Mutational analysis of a minibinder designed against ferredoxin

The target is ferredoxin, with the sequence: MYKFIVDTHSNLCIKCKACEAICKNHNNVPPGIYRIRVITINEGKPGQLNIPMPCMHCSDPACLKVCPMDAIYKRSDGIVLVNKDNCIGCGYCSYACPFGAPQFEGSGAFGTKGKMDKCTFCVQPYEQKDENGNIIENEPIPRCAMVCPGGALLAGEASEIVRVFRERIRGYTAKELVEKVFMV

The starting binder has the sequence: PSEEEPVDKINYLNAMLIMLKYLLERLEKPESPIAKFPKAPEMIRETKRRIRRKKKRLIRYYDQL

The two are predicted to dock like this:
């Protein structure tokens, strides 16, 4: 199953935004929206770090469950996609997603300006068919993770990215990891 | 797929904690519109409680990795 991991510990992101640029250029993302955004927490304070934040391709996606048009679906490899022909731009998926992953060009909820757009794990195009009418499934090759100079984005097969994340957190307790960033 | 559930929970809990932290910071800034709500002191207490609970859950999922 393909996923991202949110790494709030390693502080490897240098805020260069190369991930944002490559995603827009490779996937033809419209002006004014981003499929991945670098966010900063604790800015100007102890525990400051930058986190590239795309769609996480959840195992049980809330966006899929709330879509009234059944526009959102999951590939057998876990990649969550949008059939834009079915999307009416209502914005329910945006309210359901804790990551802010669904994007709409202009007003999405009650406007009819644009369809939902989100990270595809770089499998575009994903609705093309071969000569037998079968969907052509492109290999997921996440360009954002590949171009990240600090290796801040953990993207790939779940077992592989968990192994990498375990190595990053080796030598720390779980409490140390969490308390550094989320002091109250 | 035993490793997928911890990843989903880690991602979700980090996102919720980030959001709760931003909410708490706005509630504690006197100039913000939400800090002016009459219930803002109660909202601060509840937000801190939610942060503490979600931190404990996140620790448990990190321990499962």
């Amino acid at each position: 199953m393909y996923k991202f991991i949110v790494d709030t510990h390693s502080n490897l992101c240098i805020k260069c935004k190369a991930c944002e640029a490559i995603c827009k250029n490779h996937n033809n993302v419209p002006p004014g929206i981003y499929r991945i955004r670098v966010i900063t927490i604790n800015e100007g304070k102890p525990g400051q770090l930058n986190i590239p934040m795309p769609c996480m391709h959840c195992s049980d996606p809330a966006c899929l469950k709330v879509c009234p048009m059944d526009a959102i679906y999951k590939r057998s490899d876990g990649i969550v996609l949008v059939n834009k022909d079915n999307c009416i731009g209502c914005g329910y998926c945006s309210y359901a997603c804790p990551f802010g992953a669904p994007q709409f060009e202009g007003s999405g909820a009650f406007g009819t300006k644009g369809k939902m757009d989100k990270c595809t794990f770089c499998v575009q195009p994903y609705e093309q068919k071969d000569e037998n009418g079968n969907i052509i499934e492109n290999e997921p090759i996440p360009r954002c993770a590949m171009v990240c100079p600090g290796g801040a984005l953990l993207a790939g097969e779940a077992s592989e990215i968990v192994r990498v994340f375990r190595e990053r957190i080796r030598g720390y307790t779980a409490k140390e990891l969490v308390e550094k960033v989320f002091m109250v | 797929p035993s490793e997928e559930e911890p990843v989903d929970k880690i991602n979700y809990l980090n996102a919720m904690l980030i959001m709760l932290k931003y909410l708490l910071e706005r509630l504690e800034k006197p100039e913000s519109p939400i800090a002016k709500f009459p219930k803002a002191p109660e909202m601060i207490r509840e937000t801190k409680r939610r942060i503490r609970r979600k931190k404990k859950r996140l620790i448990r999922y990190y321990d499962q990795l």

All structures and binding outcomes described here are computed predictions, and none has been tested by experiment.

Variant 1 changes binder Lys21 to Met, Lys48 to Pro and Leu65 to Tyr, and is predicted to bind far worse than the starting design. The original residues hydrogen-bond to target Asn42 and rest against target Val184 and Phe165, respectively. The variant cannot be placed reliably, possibly because proline disrupts the binder's second helix.

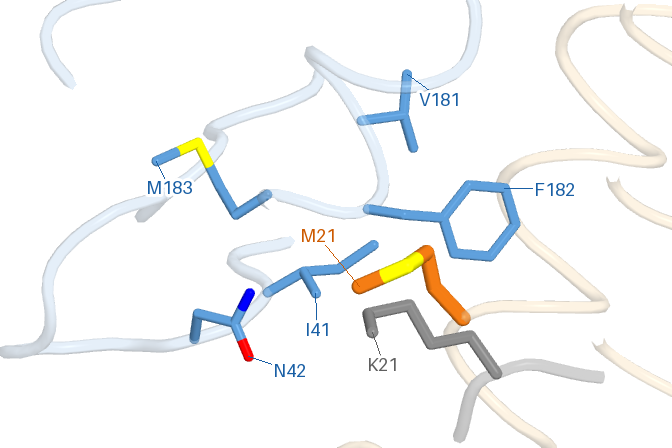
Binder Lys21 to Met near target Ile41, Asn42 and Phe182, with the old side chain gray, the new one orange and target residues blue. Only one of the repeated predictions is pictured each time, with dashes for its possible hydrogen bonds; a bond that most other predictions lack is treated as absent in the text.

Variant 2 carries Lys48 to Gly, Lys55 to Gln, Tyr62 to Asn and Leu65 to Asn, and comes out far behind in the prediction. Binder Tyr62 normally covers target Phe165, Ala174, Leu177 and Val178. Here the binder shifts, both asparagines meet target Arg166, and position 55 loses its salt bridge to target Glu179. Small polar side chains probably cover this nonpolar surface poorly.

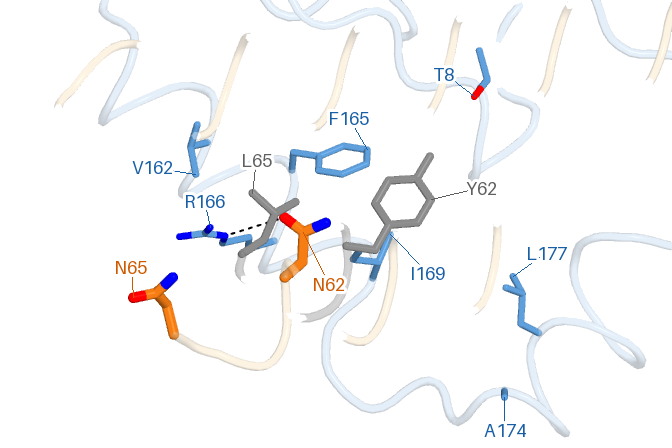
Binder Tyr62 to Asn and Leu65 to Asn, with target Phe165, Arg166 and Ile169.

Variant 3, with Glu25 to Asp, Ile59 to Glu and Arg60 to Lys, is predicted to bind better. Asp25 keeps the salt bridge to target Lys45, Glu59 keeps the same neighbors, and position 60 has no lasting contact, so these sites do not explain the gain. Elsewhere, binder Glu4 gains a hydrogen bond to target Ser59, and binder Arg52 reaches target Val184. All three mutations enter the running best.

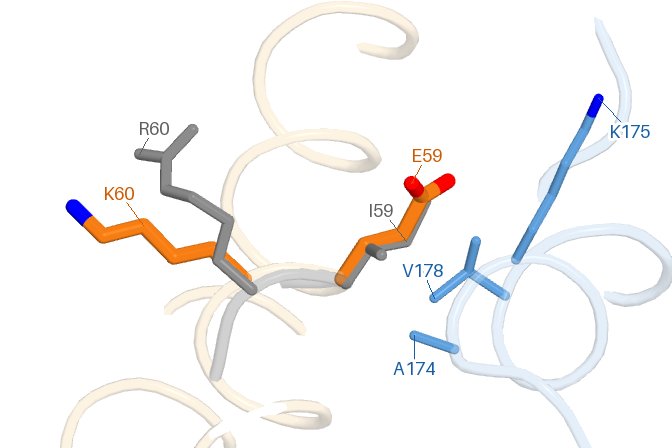
Binder Ile59 to Glu and Arg60 to Lys, with target Ala174, Lys175 and Val178.

Variant 4 introduces Ala15 to Lys, Met16 to Glu and Leu17 to Ile. It falls far behind the running best in the prediction and has no dependable placement. Binder Ala15 sits against target Pro98 and Phe99, a nonpolar patch where burying a charge is likely to be costly.

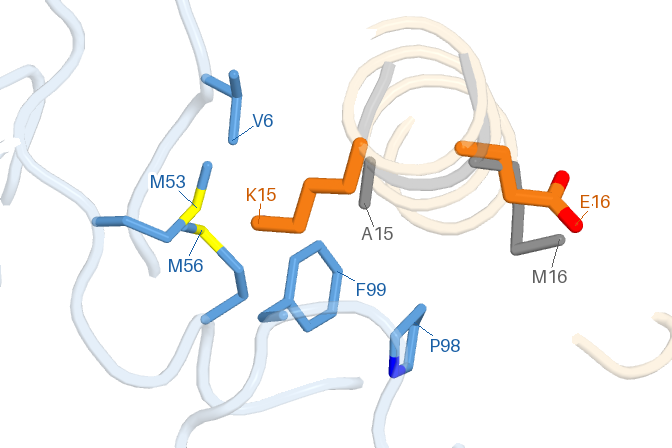
Binder Ala15 to Lys and Met16 to Glu, overlaid on the earlier pose beside target Pro98 and Phe99.

Variant 5 combines Glu4 to Asp, Leu17 to Tyr, Ile18 to Leu and Leu65 to Phe, and is predicted to bind much worse. Binder Leu17 and Ile18 normally touch target Phe182, while binder Leu65 touches target Phe165. The new shapes may fit poorly, but the modelled complex is too uncertain to show a cause.

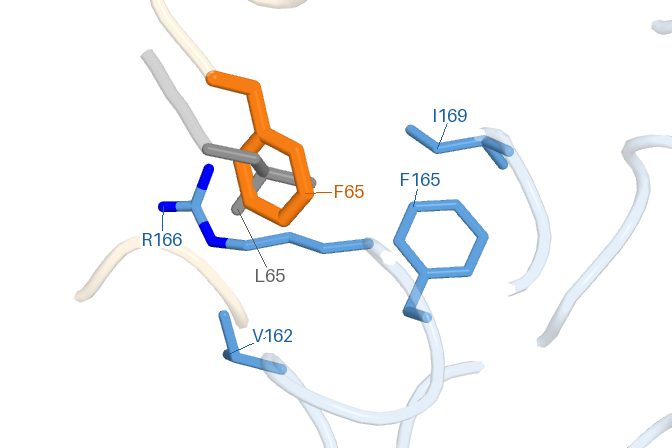
Binder Leu65 to Phe, with target Phe165, Arg166 and Ile169.

In variant 6, Asp8 to Arg, Asn11 to Asp, Lys21 to Gln and Tyr22 to Lys leave the design far behind in the prediction. All four original residues hydrogen-bond to the target, and Asp8 also pairs with target Lys3. No convincing complex forms, and repulsion between the new arginine and that lysine may contribute.

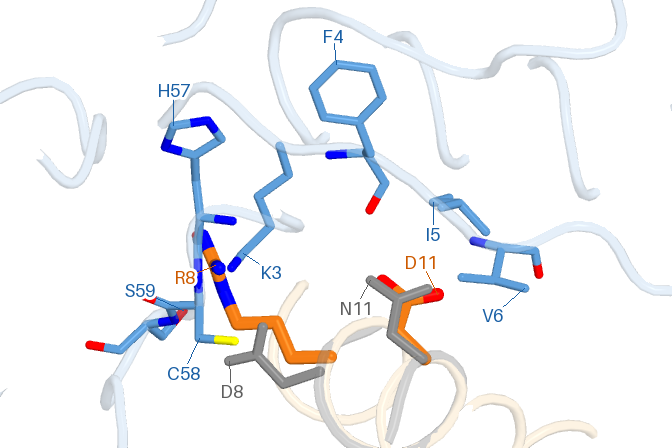
Binder Asn11 to Asp and Asp8 to Arg, overlaid on the earlier pose beside target Lys3, Phe4, Val6 and Ser59.

Variant 7 has Asp8 to Pro, Asp25 to Glu, Glu59 to Lys and Tyr62 to Glu. It is predicted to bind far worse, with its position unresolved. Proline cannot reproduce the bonds from binder Asp8 to target Lys3 and Ser59 and may distort the first helix, while Glu62 would bring charge onto a nonpolar surface.

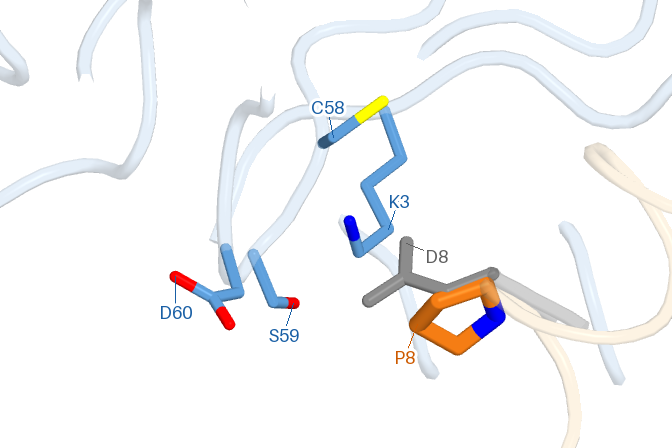
Binder Asp8 to Pro, overlaid on the earlier pose beside target Lys3 and Ser59.

Variant 8 changes Asn11 to Phe, Asp25 to Ser, Arg52 to Phe and Leu65 to Ile, and comes out far behind in the prediction. Binder Asn11 hydrogen-bonds to the backbone of target Phe4 and Val6, where a rigid ring may lack room. Serine also cannot form the salt bridge to target Lys45. Without a reliable structure, either explanation is tentative.

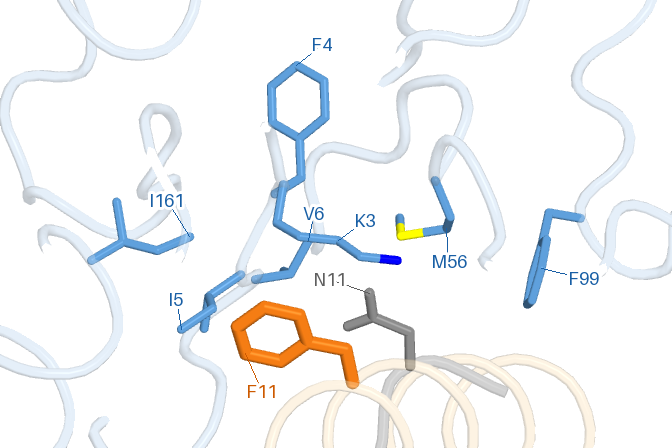
Binder Asn11 to Phe, with target Phe4, Ile5, Val6 and Met56.

Variant 9, carrying Leu17 to Phe, Lys55 to Arg and Glu59 to Ile, is predicted to bind worse. Phe17 and Ile59 retain their predecessors' partners, while Arg55 lies against target Glu179 without the former salt bridge. Binder Ile18 also loses contact with target Ile39 and Ile41, perhaps displaced by the larger neighboring residue.

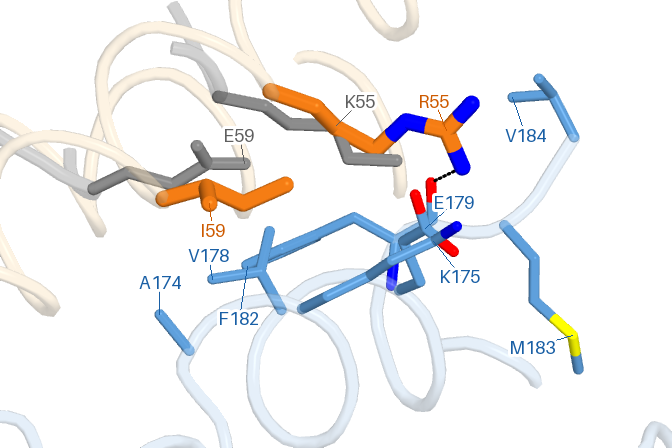
Binder Lys55 to Arg and Glu59 to Ile, with target Val178, Glu179 and Phe182.

Variant 10 brings Ile10 to Ala, Ala15 to Val, Leu24 to Tyr and Leu58 to Gln. The prediction puts it far behind, with no settled binding mode. Glutamine would replace a nonpolar contact with target Val178, and the branched valine may suit the helix poorly beside target Pro98 and Phe99. Binder Ile10 and Leu24 only graze the target.

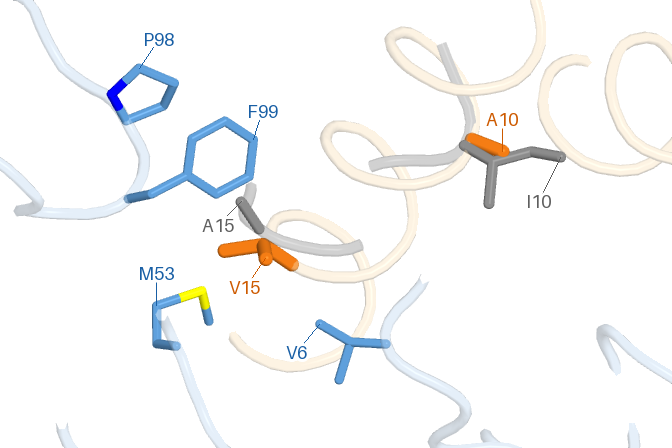
Binder Ala15 to Val and Ile10 to Ala, with target Val6, Pro98 and Phe99.

Variant 11 contains Tyr12 to Ser, Lys21 to Tyr, Tyr62 to Thr and Leu65 to Thr, and is predicted to bind much worse. Small polar residues replace those covering target Pro98, Phe165 and Val178. The loss of nonpolar surface plausibly explains why no well-defined complex emerges.

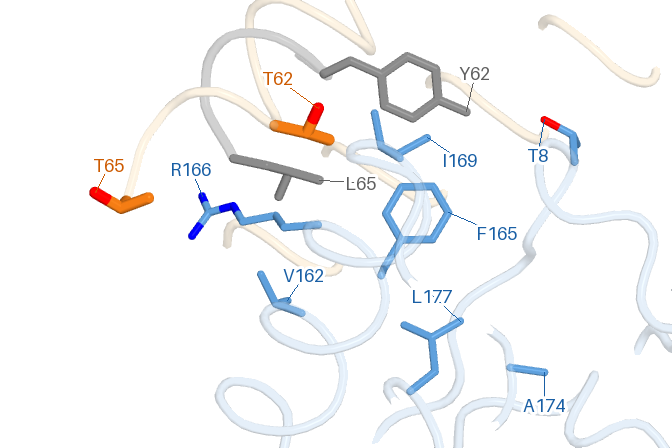
Binder Tyr62 to Thr and Leu65 to Thr, with target Phe165, Ala174 and Leu177.

With Val7 to Ser, Tyr12 to Phe, Ile18 to Glu and Glu59 to Arg, variant 12 comes out far behind in the prediction and cannot be positioned with confidence. Binder Ile18 lies among target Ile39, Ile41 and Phe182. A carboxylate there would probably shed water without finding a compensating partner.

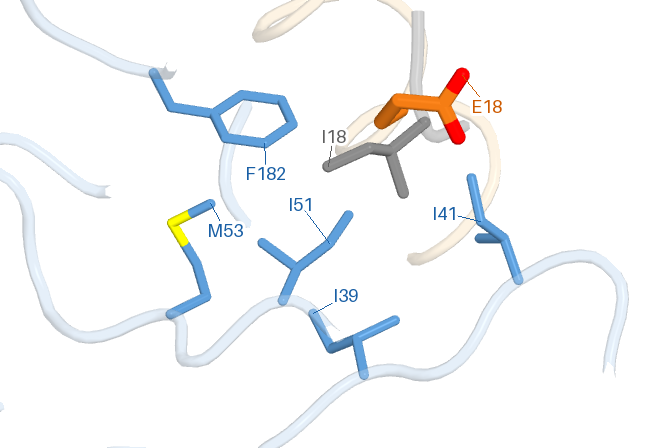
Binder Ile18 to Glu, with target Ile39, Ile41 and Phe182.

Variant 13 makes the mutations Asp8 to Thr, Tyr22 to Val and Leu65 to Tyr, and is predicted to bind far worse. Its placement is uncertain, but threonine lacks the charge that pairs with target Lys3, and the valine side chain cannot hydrogen-bond to the backbone of target Thr40. Either loss could matter.

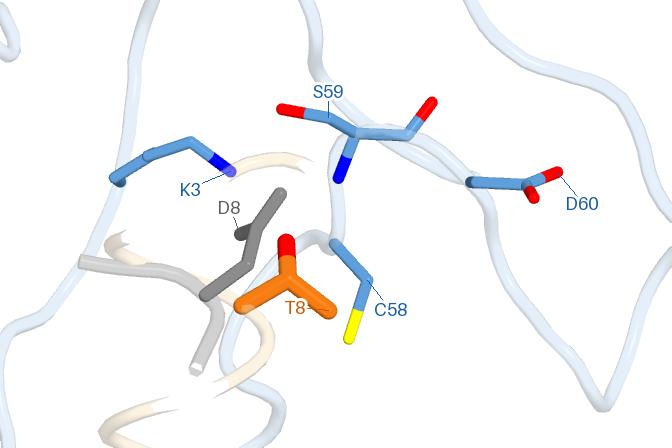
Binder Asp8 to Thr, overlaid on the earlier pose beside target Lys3 and Ser59.

Variant 14 combines Glu4 to Leu, Ala15 to Phe, Ile18 to Phe and Lys21 to His, and comes out behind in the prediction. The rings reach further, Phe15 to target Met53 and Phe18 to target Leu49 and Ile51. However, the hydrogen bonds from binder positions 4 and 21 disappear, and binder Asn11 no longer nestles against target Ile5, Val6 and Phe99. The added bulk may come at the expense of the surrounding fit.

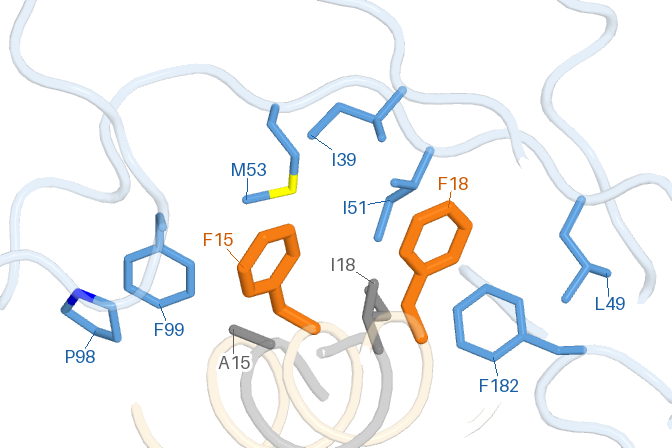
Binder Ile18 to Phe and Ala15 to Phe, with target Ile39, Ile51, Met53 and Phe99.

Variant 15 has Asp8 to His, Lys48 to Leu and Tyr62 to Met. It is predicted to bind much worse and yields no trustworthy complex. Both the acidic partner of target Lys3 and the ring against target Phe165 are removed, and their effects cannot be separated.

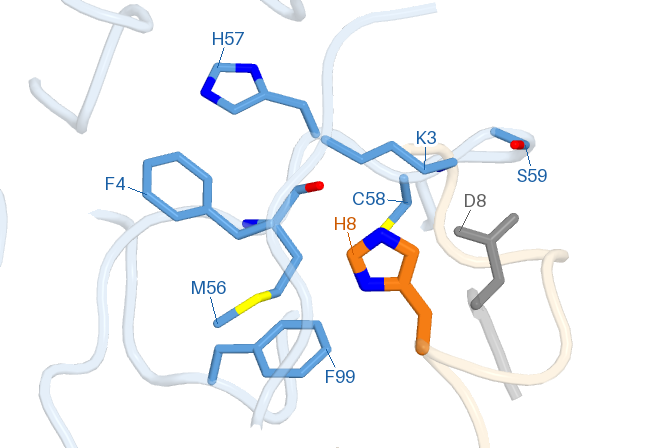
Binder Asp8 to His, overlaid on the earlier pose beside target Lys3, Cys58 and Ser59.

Variant 16 introduces Ala15 to Met, Met16 to Glu, Ile18 to Val and Lys55 to Met, and comes out ahead in the prediction. Met15 extends to target Val6, Met53 and Met56 while keeping target Phe99, suggesting that a flexible nonpolar chain fills space that alanine leaves empty. Val18 exchanges target Ile39 for Ile51, and Met55 gives up polar bonds but lies along target Val178, Glu179, Phe182 and Met183. Glu16 touches target Pro98, and its presence here argues against blaming it alone for variant 4. All four mutations pass into the running best and share the credit.

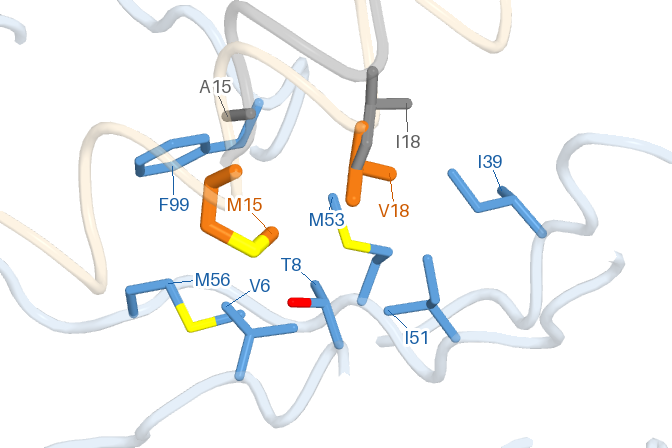
Binder Ile18 to Val and Ala15 to Met, with target Val6, Ile51, Met53 and Met56.

Variant 17 changes Asn11 to Gln, Tyr12 to Glu and Glu59 to Ile, and comes out about level in the prediction. Gln11 keeps the backbone hydrogen bond to target Val6 but loses that to target Phe4. Glu12 trades packing against target Cys58, Pro98 and Phe99 for a hydrogen bond to the backbone of target Ser59. Ile59 removes a negative charge near target Glu179. Gains and losses may cancel, and the running best is unchanged.

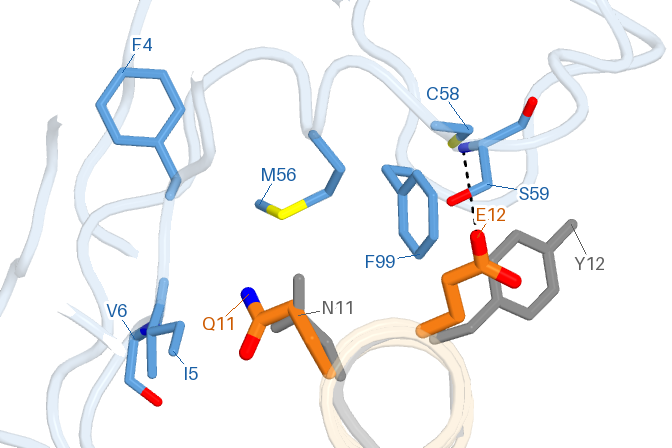
Binder Asn11 to Gln and Tyr12 to Glu, with target Val6, Ser59 and Phe99.

Variant 18, with Asn11 to Gln, Glu59 to Ile, Lys60 to Arg and Tyr61 to Leu, is predicted to bind better. Ile59 again removes the like-charge pairing while touching target Ala174 and Val178. Gln11 rests against target Ile5 without the backbone hydrogen bonds, and binder Glu4 gains contacts with target Ala158 and Ser159. Keeping binder Tyr12 may explain the difference from variant 17, although Arg60 and Leu61, which make no persistent target contact, could act indirectly. All four mutations are kept.

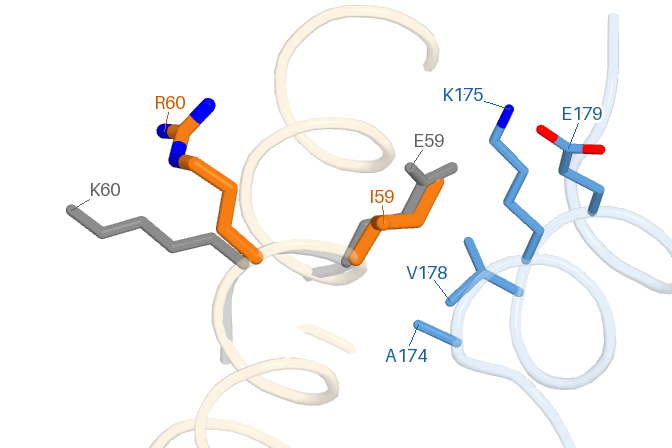
Binder Glu59 to Ile and Lys60 to Arg, with target Ala174, Val178 and Glu179.

Variant 18 is the best design overall, has a confidently modelled interface and is predicted to bind far better than the start. Its sequence is: PSEEEPVDKIQYLNMELVMLKYLLDRLEKPESPIAKFPKAPEMIRETKRRIRRKMKRLIRLYDQL

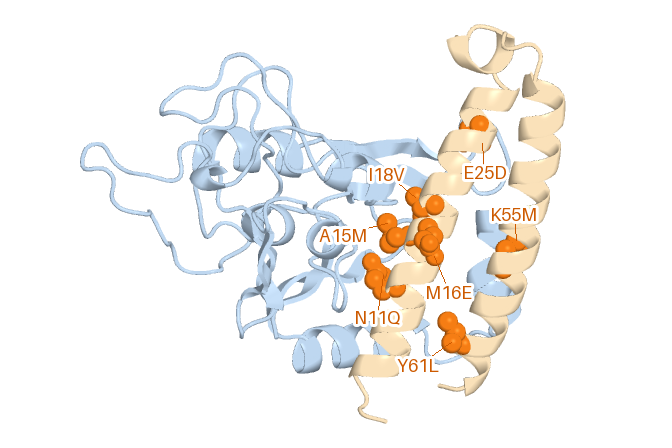
The final complex, with the target pale blue, the binder pale orange and side chains that differ from the start as orange spheres.

The predictions favor broad nonpolar contact from both binder helices, although no mutation is tested alone. On the first helix, this means flexible Met15 against target Val6, Met53, Met56 and Phe99, aromatic Tyr12 beside it, and modest aliphatic residues at 17 and 18 against target Phe182. On the second, it means nonpolar residues at 55, 58 and 59 around target Val178, and a tyrosine at 62 spanning target Phe165 and Leu177.

Among polar residues, the predictions favor aspartate at binder position 8 for target Lys3 and Ser59, an acid at 25 for target Lys45, and an amide side chain at 11. They disfavor designs with prolines in the helices, charges at 15 or 18, phenylalanines at both of those positions, or replacements for Asp8 or Tyr62.